Changing a nanobody against a Ktedonobacterales carrier domain-containing protein

The target is a carrier domain-containing protein from Ktedonobacterales: MLHRDEIIKRLQIYVEQQVLDGRSHGVDEDTPLLEWGIINSMEMVRLLAFLREQFQVDIPPDKMVAAHFANLASIADLVLKTASEQRV

The starting nanobody, numbered sequentially along the chain, is: DVQLVESGGGLVHPGGSLRLSCAASGRTDSIAAMGWFRQAPGKDREFVAAITLLIGLTYYADSVQGRFTISRDNDKNSVYLQMNSLKPEDTAVYYCAAALNDNYVGREEYYDYWGRGTQVTVSS

Computed backbone of the complex, before any changes:
Amino acid sequence: MLHRDEIIKRLQIYVEQQVLDGRSHGVDEDTPLLEWGIINSMEMVRLLAFLREQFQVDIPPDKMVAAHFANLASIADLVLKTASEQRV
Amino acid sequence: DVQLVESGGGLVHPGGSLRLSCAASGRTDSIAAMGWFRQAPGKDREFVAAITLLIGLTYYADSVQGRFTISRDNDKNSVYLQMNSLKPEDTAVYYCAAALNDNYVGREEYYDYWGRGTQVTVSS
Repeated sequence: MLHRDEIIKRLQIYVEQQVLDGRSHGVDEDTPLLEWGIINSMEMVRLLAFLREQFQVDIPPDKMVAAHFANLASIADLVLKTASEQRV
Repeated sequence: DVQLVESGGGLVHPGGSLRLSCAASGRTDSIAAMGWFRQAPGKDREFVAAITLLIGLTYYADSVQGRFTISRDNDKNSVYLQMNSLKPEDTAVYYCAAALNDNYVGREEYYDYWGRGTQVTVSS
């Protein structure tokens, strides 16, 4: 089972490589992804696919709340919570 | 053009609930987000909640987080605001708004179409 820090690290690599075109410019766990426009609607679709592929989680509609996607830490918490609920 | 019609406002006691509805009609295929704003007497209009129509991402003002829930029905071009645990400070005219862009959905200047508003009054 992945720990929160490992999830954050994988998300950081994803954002730096897939969203920021391989540029590593200080995206950390608290960087405001939505507020600064780093993740728009198109990138959100791709991010959800990444979460499904990498962590086997499907984010349910009731968890599609911007606060959960505000930064890498929030997304990691969302992944952990969703994964625990989907292990039935 | 897009027309927005709000409904569901009214008078309720503190702690009560109301459900607002907003139906969009006209050229609705270009709408990317819909949201709710409110304006109390003597105050500036403020953001309440919004939802993006492509992926269903929801946004809430801090003052309503956990009490209000926005939802959508894309087949009916409608959004709903379930308002629970209402407080006197929630008293306002609530406006439905629609945007052609789903960035910055908390900023009223990015909304292209507005309804006429529906009054919500929370009082003893």

All structures and binding outcomes here are computed by a model rather than measured.

The first design is G56L/L57W/Y59H, all in the nanobody's CDR2. G56 grazes target M64, L57 rests against target M64, V65, A66 and F69, and Y59 meets target A66. Computed binding goes down sharply, and the model cannot place the nanobody reliably. Tryptophan may be too large for the leucine's spot, though any of the three changes could be responsible.

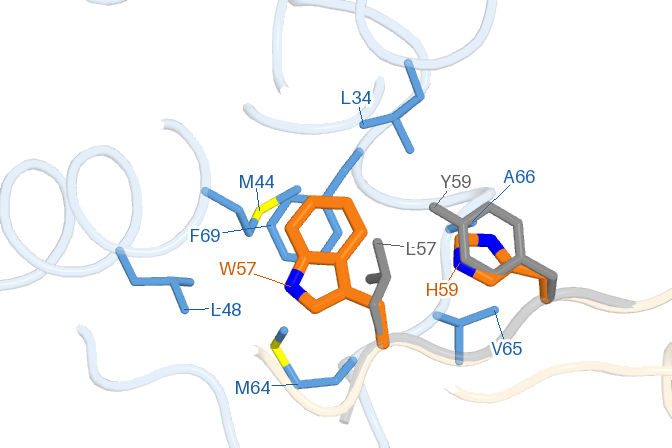
L57W/Y59H overlaid on the parent pose near target M64, A66 and F69, with old side chains gray, new ones orange and target residues blue. Only one of the repeated predictions is pictured each time, with dashes for its possible hydrogen bonds; a bond that most other predictions lack is treated as absent in the text.

L57D/Y59I/N103G replaces the same leucine and tyrosine, plus a CDR3 asparagine that brushes target N40. The modelled interface deteriorates badly, leaving no trustworthy arrangement. Putting a charged aspartate against a hydrophobic patch is a likely cost.

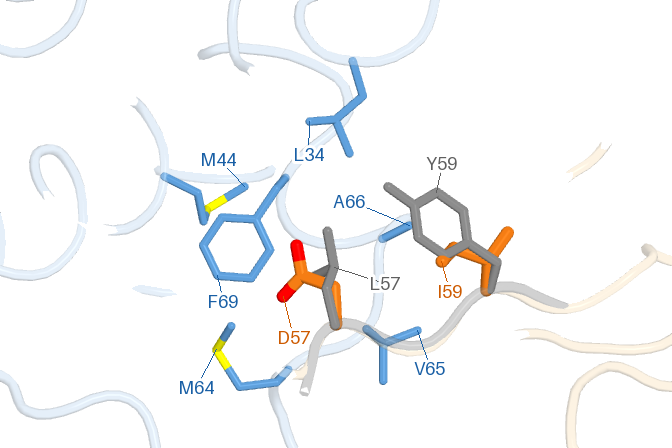
L57D/Y59I overlaid on the parent pose near target M64, V65, A66 and F69.

Next is G56I/T58S/D102G. Besides the glycine near target M64, it alters T58, whose backbone hydrogen-bonds with that of target M64 and A66, and D102, which hydrogen-bonds to target S41. This design is far inferior by the score. Its placement is uncertain, but losing the aspartate's bond or crowding position 56 could explain the drop.

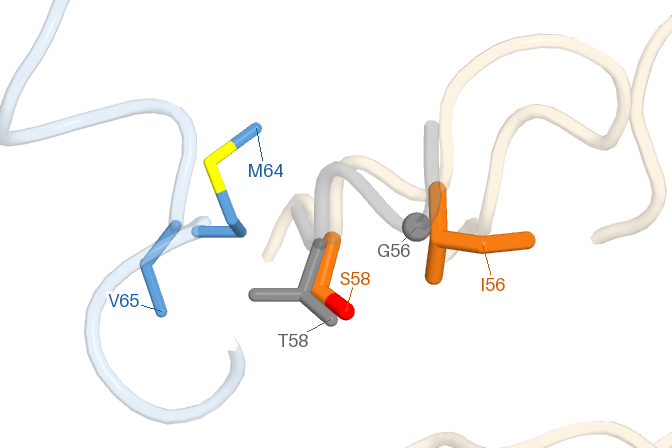
T58S/G56I beside target M64 and V65.

G56A/T58M again replaces the lightly touching glycine and the backbone-paired threonine, which also has a further hydrogen bond to target M64. Computed binding goes up greatly, and this becomes the parent sequence. A56 still only grazes target M64. M58 gives up the extra bond but keeps the backbone pairing and reaches target D62. That longer reach may help, as may alanine stiffening the loop, but the two cannot be separated.

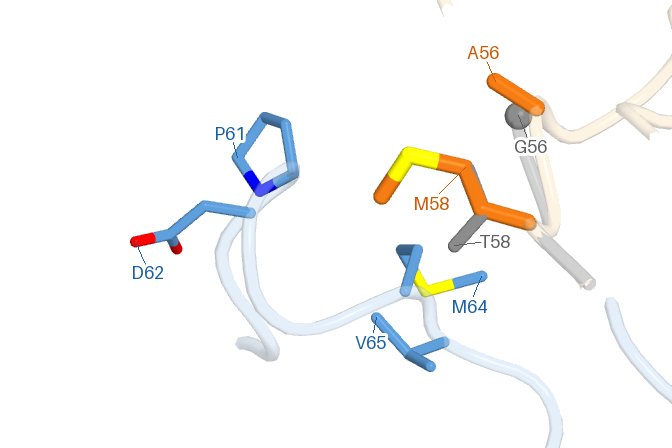
T58M/G56A beside target P61, D62, M64 and V65.

In S30G/I55V/M58L, the old serine has no lasting target contact, I55 lies against target M44 and M64, and M58 touches target D62. The design is predicted to bind more weakly. V55 contacts target M44 and V45, while L58 keeps the backbone bonds but trades target D62 for M64 and V65. Branched leucine may fit less comfortably than flexible methionine.

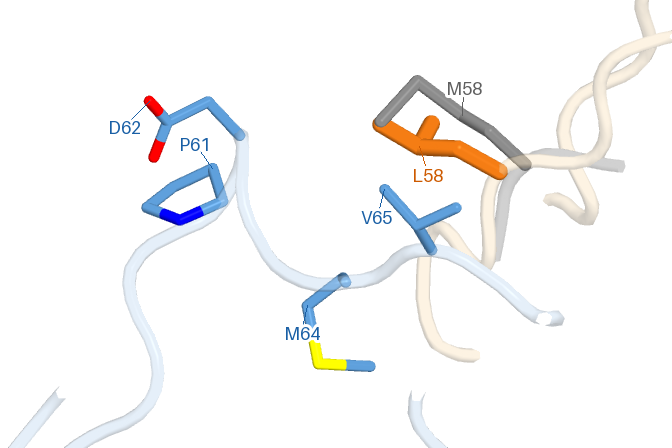
M58L near target P61, D62, M64 and V65.

I55V/M58L changes the same two contacting residues and leaves S30 alone. It too is inferior to the parent sequence by the score. The new contacts match the previous design's, so this pair is enough to cause a loss without S30G.

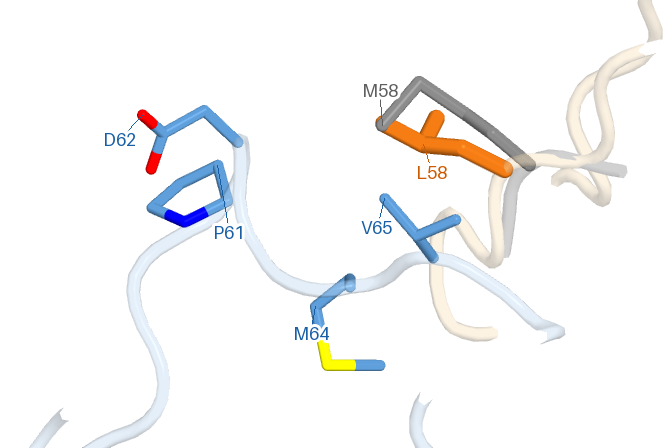
M58L with target P61, D62, M64 and V65 alongside.

M58L/N103L/Y104G combines the change beside target D62 with two in CDR3, where N103 skims target N40 and Y104 skims target E35, W36 and G37. The modelled interface deteriorates greatly. L58 sits as in the previous design, and neither new CDR3 residue holds a contact. Those light touches may matter, or glycine may loosen the loop.

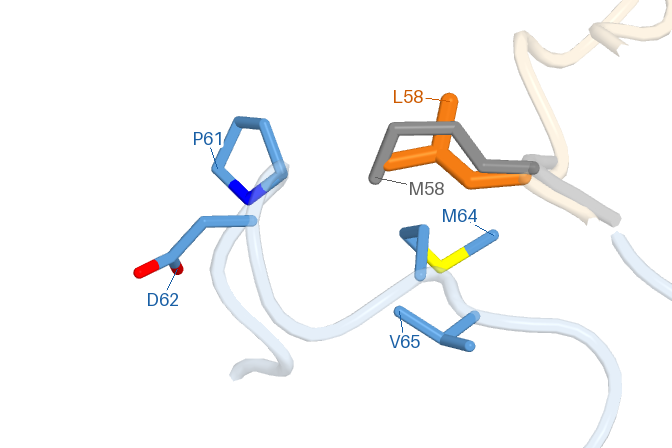
M58L and the neighboring target residues P61, D62, M64 and V65.

I55T/Y59P/Y104F alters the isoleucine on target M44 and M64, the tyrosine on target A66, and the tyrosine near target W36. Computed binding falls steeply, with no dependable complex. Threonine brings a hydroxyl into a greasy site, and proline could distort the backbone next to the bonds made by the nanobody's M58.

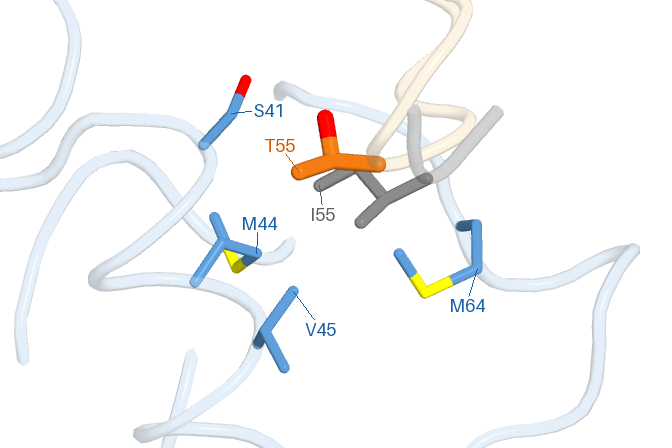
I55T overlaid on the parent pose near target S41, M44, V45 and M64.

I55F/Y59L/Y104M puts hydrophobic side chains at those same three contacts. By the score it is far inferior, and the model again settles on no clear placement. Hydrophobicity alone appears insufficient, so shape probably matters too.

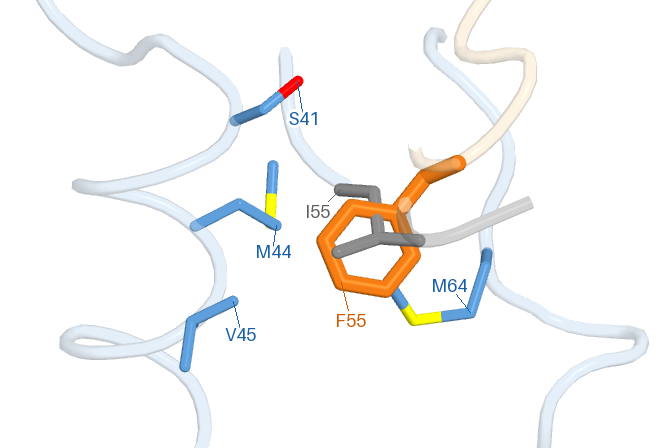
I55F beside target S41, M44, V45 and M64.

I55V/Y104F/G106R revisits the isoleucine on the target's methionines and the tyrosine near target W36, adding a glycine that has no stable contact. The modelled interface improves, making this the new parent sequence. V55 touches target M44, V45 and M64 together, and its neighbor L54 gains target V45. F104 only brushes target E35 and G37, and R106 makes no lasting contact. The smaller valine may let CDR2 seat more closely. Since valine also appeared in the weaker I55V/M58L, its effect may depend on context, or the accompanying changes may drive both results.

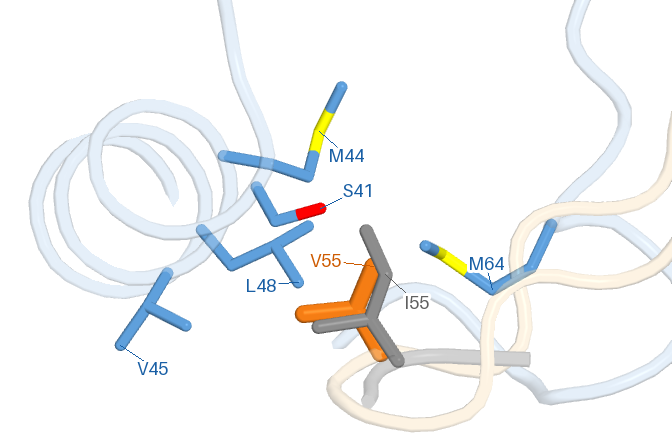
I55V among target S41, M44, V45, L48 and M64.

With L54D/L57I/Y59A, the affected contacts are L54 on target S41 and V45, L57 on its patch (now including target L34), and Y59 on target A66. Predicted binding is much weaker, and no reliable structure emerges. Adding a charge, reshaping the leucine and removing a ring probably strip away too much nonpolar packing.

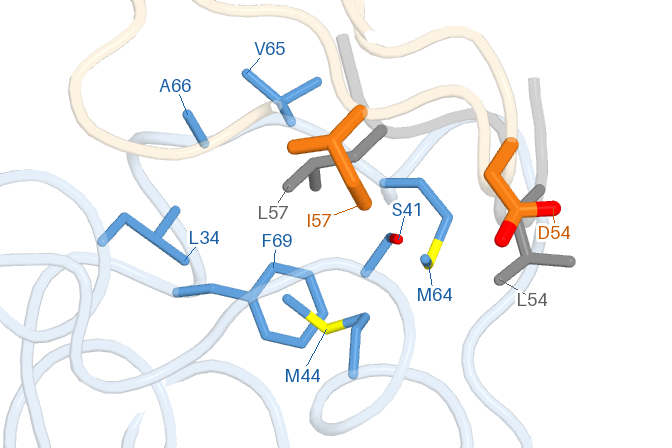
L57I/L54D near target L34, S41, M64, A66 and F69.

V55Y/D102E/F104R replaces the valine on target M44, V45 and M64, the aspartate bonded to target S41, and the phenylalanine near target E35 and G37. Computed binding goes down a long way. Y55 adds target L48 and E102 engages target S41 more extensively, but R104 has no stable partner and L54 loses target V45. The bulky tyrosine may displace its neighbor, so extra contacts need not mean a better fit.

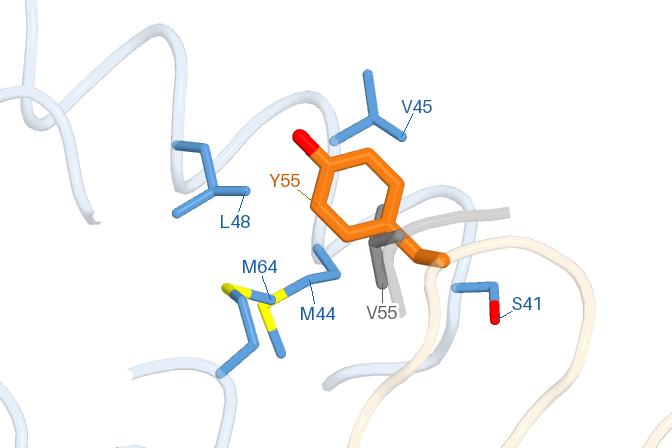
V55Y among target S41, M44, V45, L48 and M64.

V55I/A56V/D102G changes that valine and aspartate again, along with the alanine grazing target M64. The modelled interface deteriorates severely. I55 retains only target V45, V56 still just grazes target M64, and G102 bonds to target S41 through its backbone. L54 also loses target S41 and V45, and M58 loses target D62. Added bulk or the missing aspartate may shift the whole CDR2 loop.

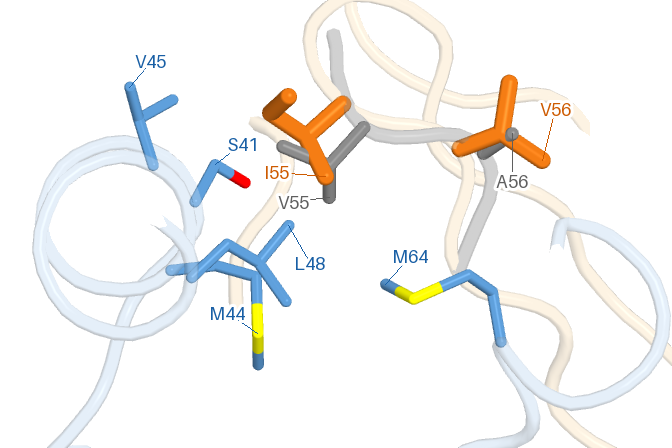
V55I/A56V near target M44, V45 and M64.

In A32K/T52V/N103Q, neither A32 nor T52 has a persistent contact, and N103 only brushes target N40. The design is predicted to bind more tightly and becomes the parent sequence. Q103 lies against target G37 and N40 and hydrogen-bonds to the former's backbone. V52 skims target S41, while K32 stays uninvolved. L54 gains target M42 and D102 adds packing and a bond to the backbone of target S41, although M58 lets go of target D62. Glutamine's extra length plausibly bridges a gap to this target loop, but its contribution is not isolated.

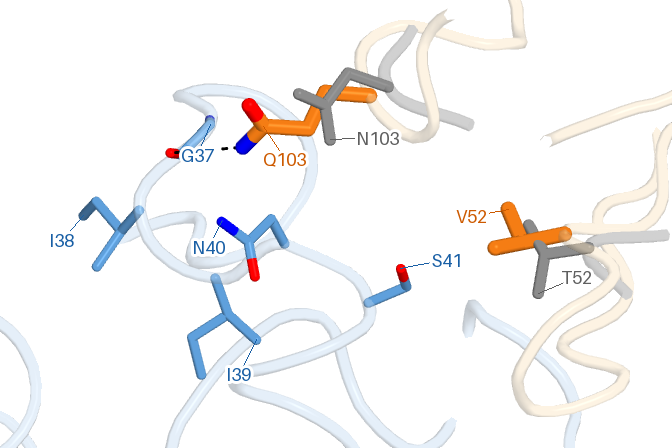
N103Q/T52V beside target G37, I38, I39, N40 and S41.

L54E/L57F/F104E alters L54 on target S41, M42 and V45, L57 on its hydrophobic patch, and F104, which now rests on target W36 and G37. The result is far inferior by the score. F57 keeps most of the patch, but neither glutamate holds a contact, and V55 loses its packing. Charged side chains seem poorly suited to these largely nonpolar surfaces.

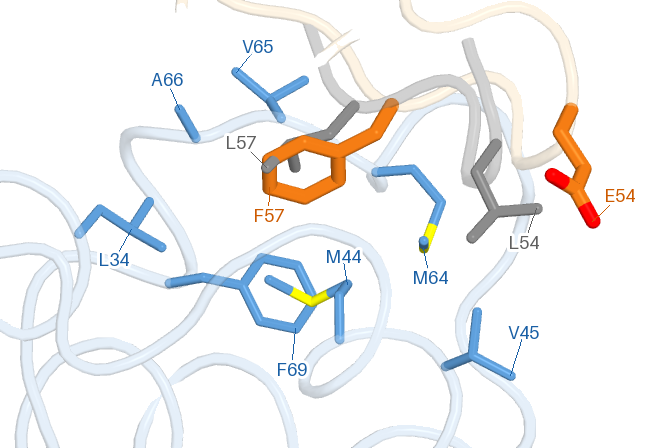
L57F/L54E near target M44, V45, M64 and F69.

V55R/D102P/R107L replaces the valine by the target's methionines, the aspartate on target S41, and an arginine just touching target E35. Computed binding drops heavily, and the model finds no convincing complex. Arginine is probably too long and polar for position 55, and proline cannot reproduce the aspartate's side-chain hydrogen bonding.

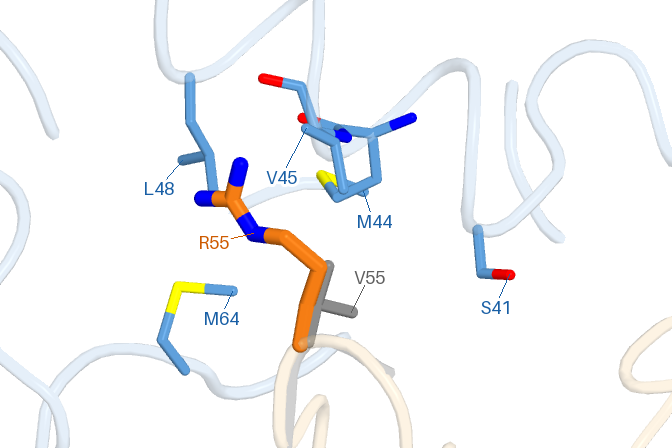
V55R overlaid on the parent pose near target M44, V45 and M64.

Y59K/F104E/R107S changes the tyrosine on target L34 and A66, the phenylalanine on target W36 and G37, and the arginine near target E35. It is predicted to bind far more weakly, with its placement unresolved. Exchanging two packed aromatic rings for charges is the likely cause.

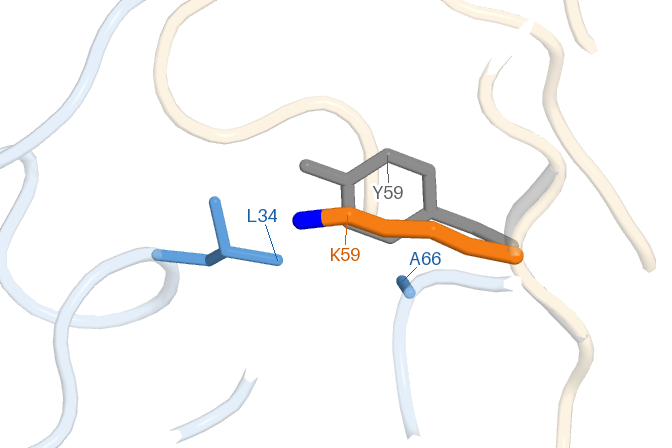
Y59K overlaid on the parent pose beside target L34 and A66.

The best design carries A32K/T52V/I55V/G56A/T58M/N103Q/Y104F/G106R, has a confidently modelled interface, and is far superior to the start by the score: DVQLVESGGGLVHPGGSLRLSCAASGRTDSIKAMGWFRQAPGKDREFVAAIVLLVALMYYADSVQGRFTISRDNDKNSVYLQMNSLKPEDTAVYYCAAALNDQFVRREEYYDYWGRGTQVTVSS

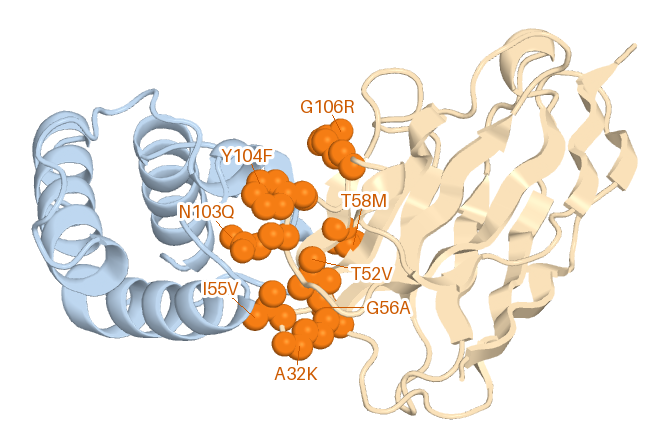
The final complex, with the target pale blue, the nanobody pale orange and side chains that differ from the start as orange spheres.

Against this target, the predictions favor a closely fitted, hydrophobic CDR2. Leucine at 54 covers target S41, M42 and V45, a compact valine at 55 meets target M44, V45 and M64, and leucine at 57 covers the patch around target F69. Position 56 seems best kept small. Position 58 pairs its backbone with target M64 and A66, with methionine in the best designs. Y59 rests on target L34 and A66, and framework Y60 on target V65.

In CDR3, the predictions favor aspartate at 102 to bond with target S41, glutamine at 103 to reach the backbone of target G37, and an aromatic ring at 104 beside target W36. Because the changes came in groups, each preference is an inference. The patterns to avoid are charges at 54, 55, 57, 59 or 104, bulky side chains at 55 or 56, and replacement of L57, Y59 or D102, which always accompanies a large loss in computed binding.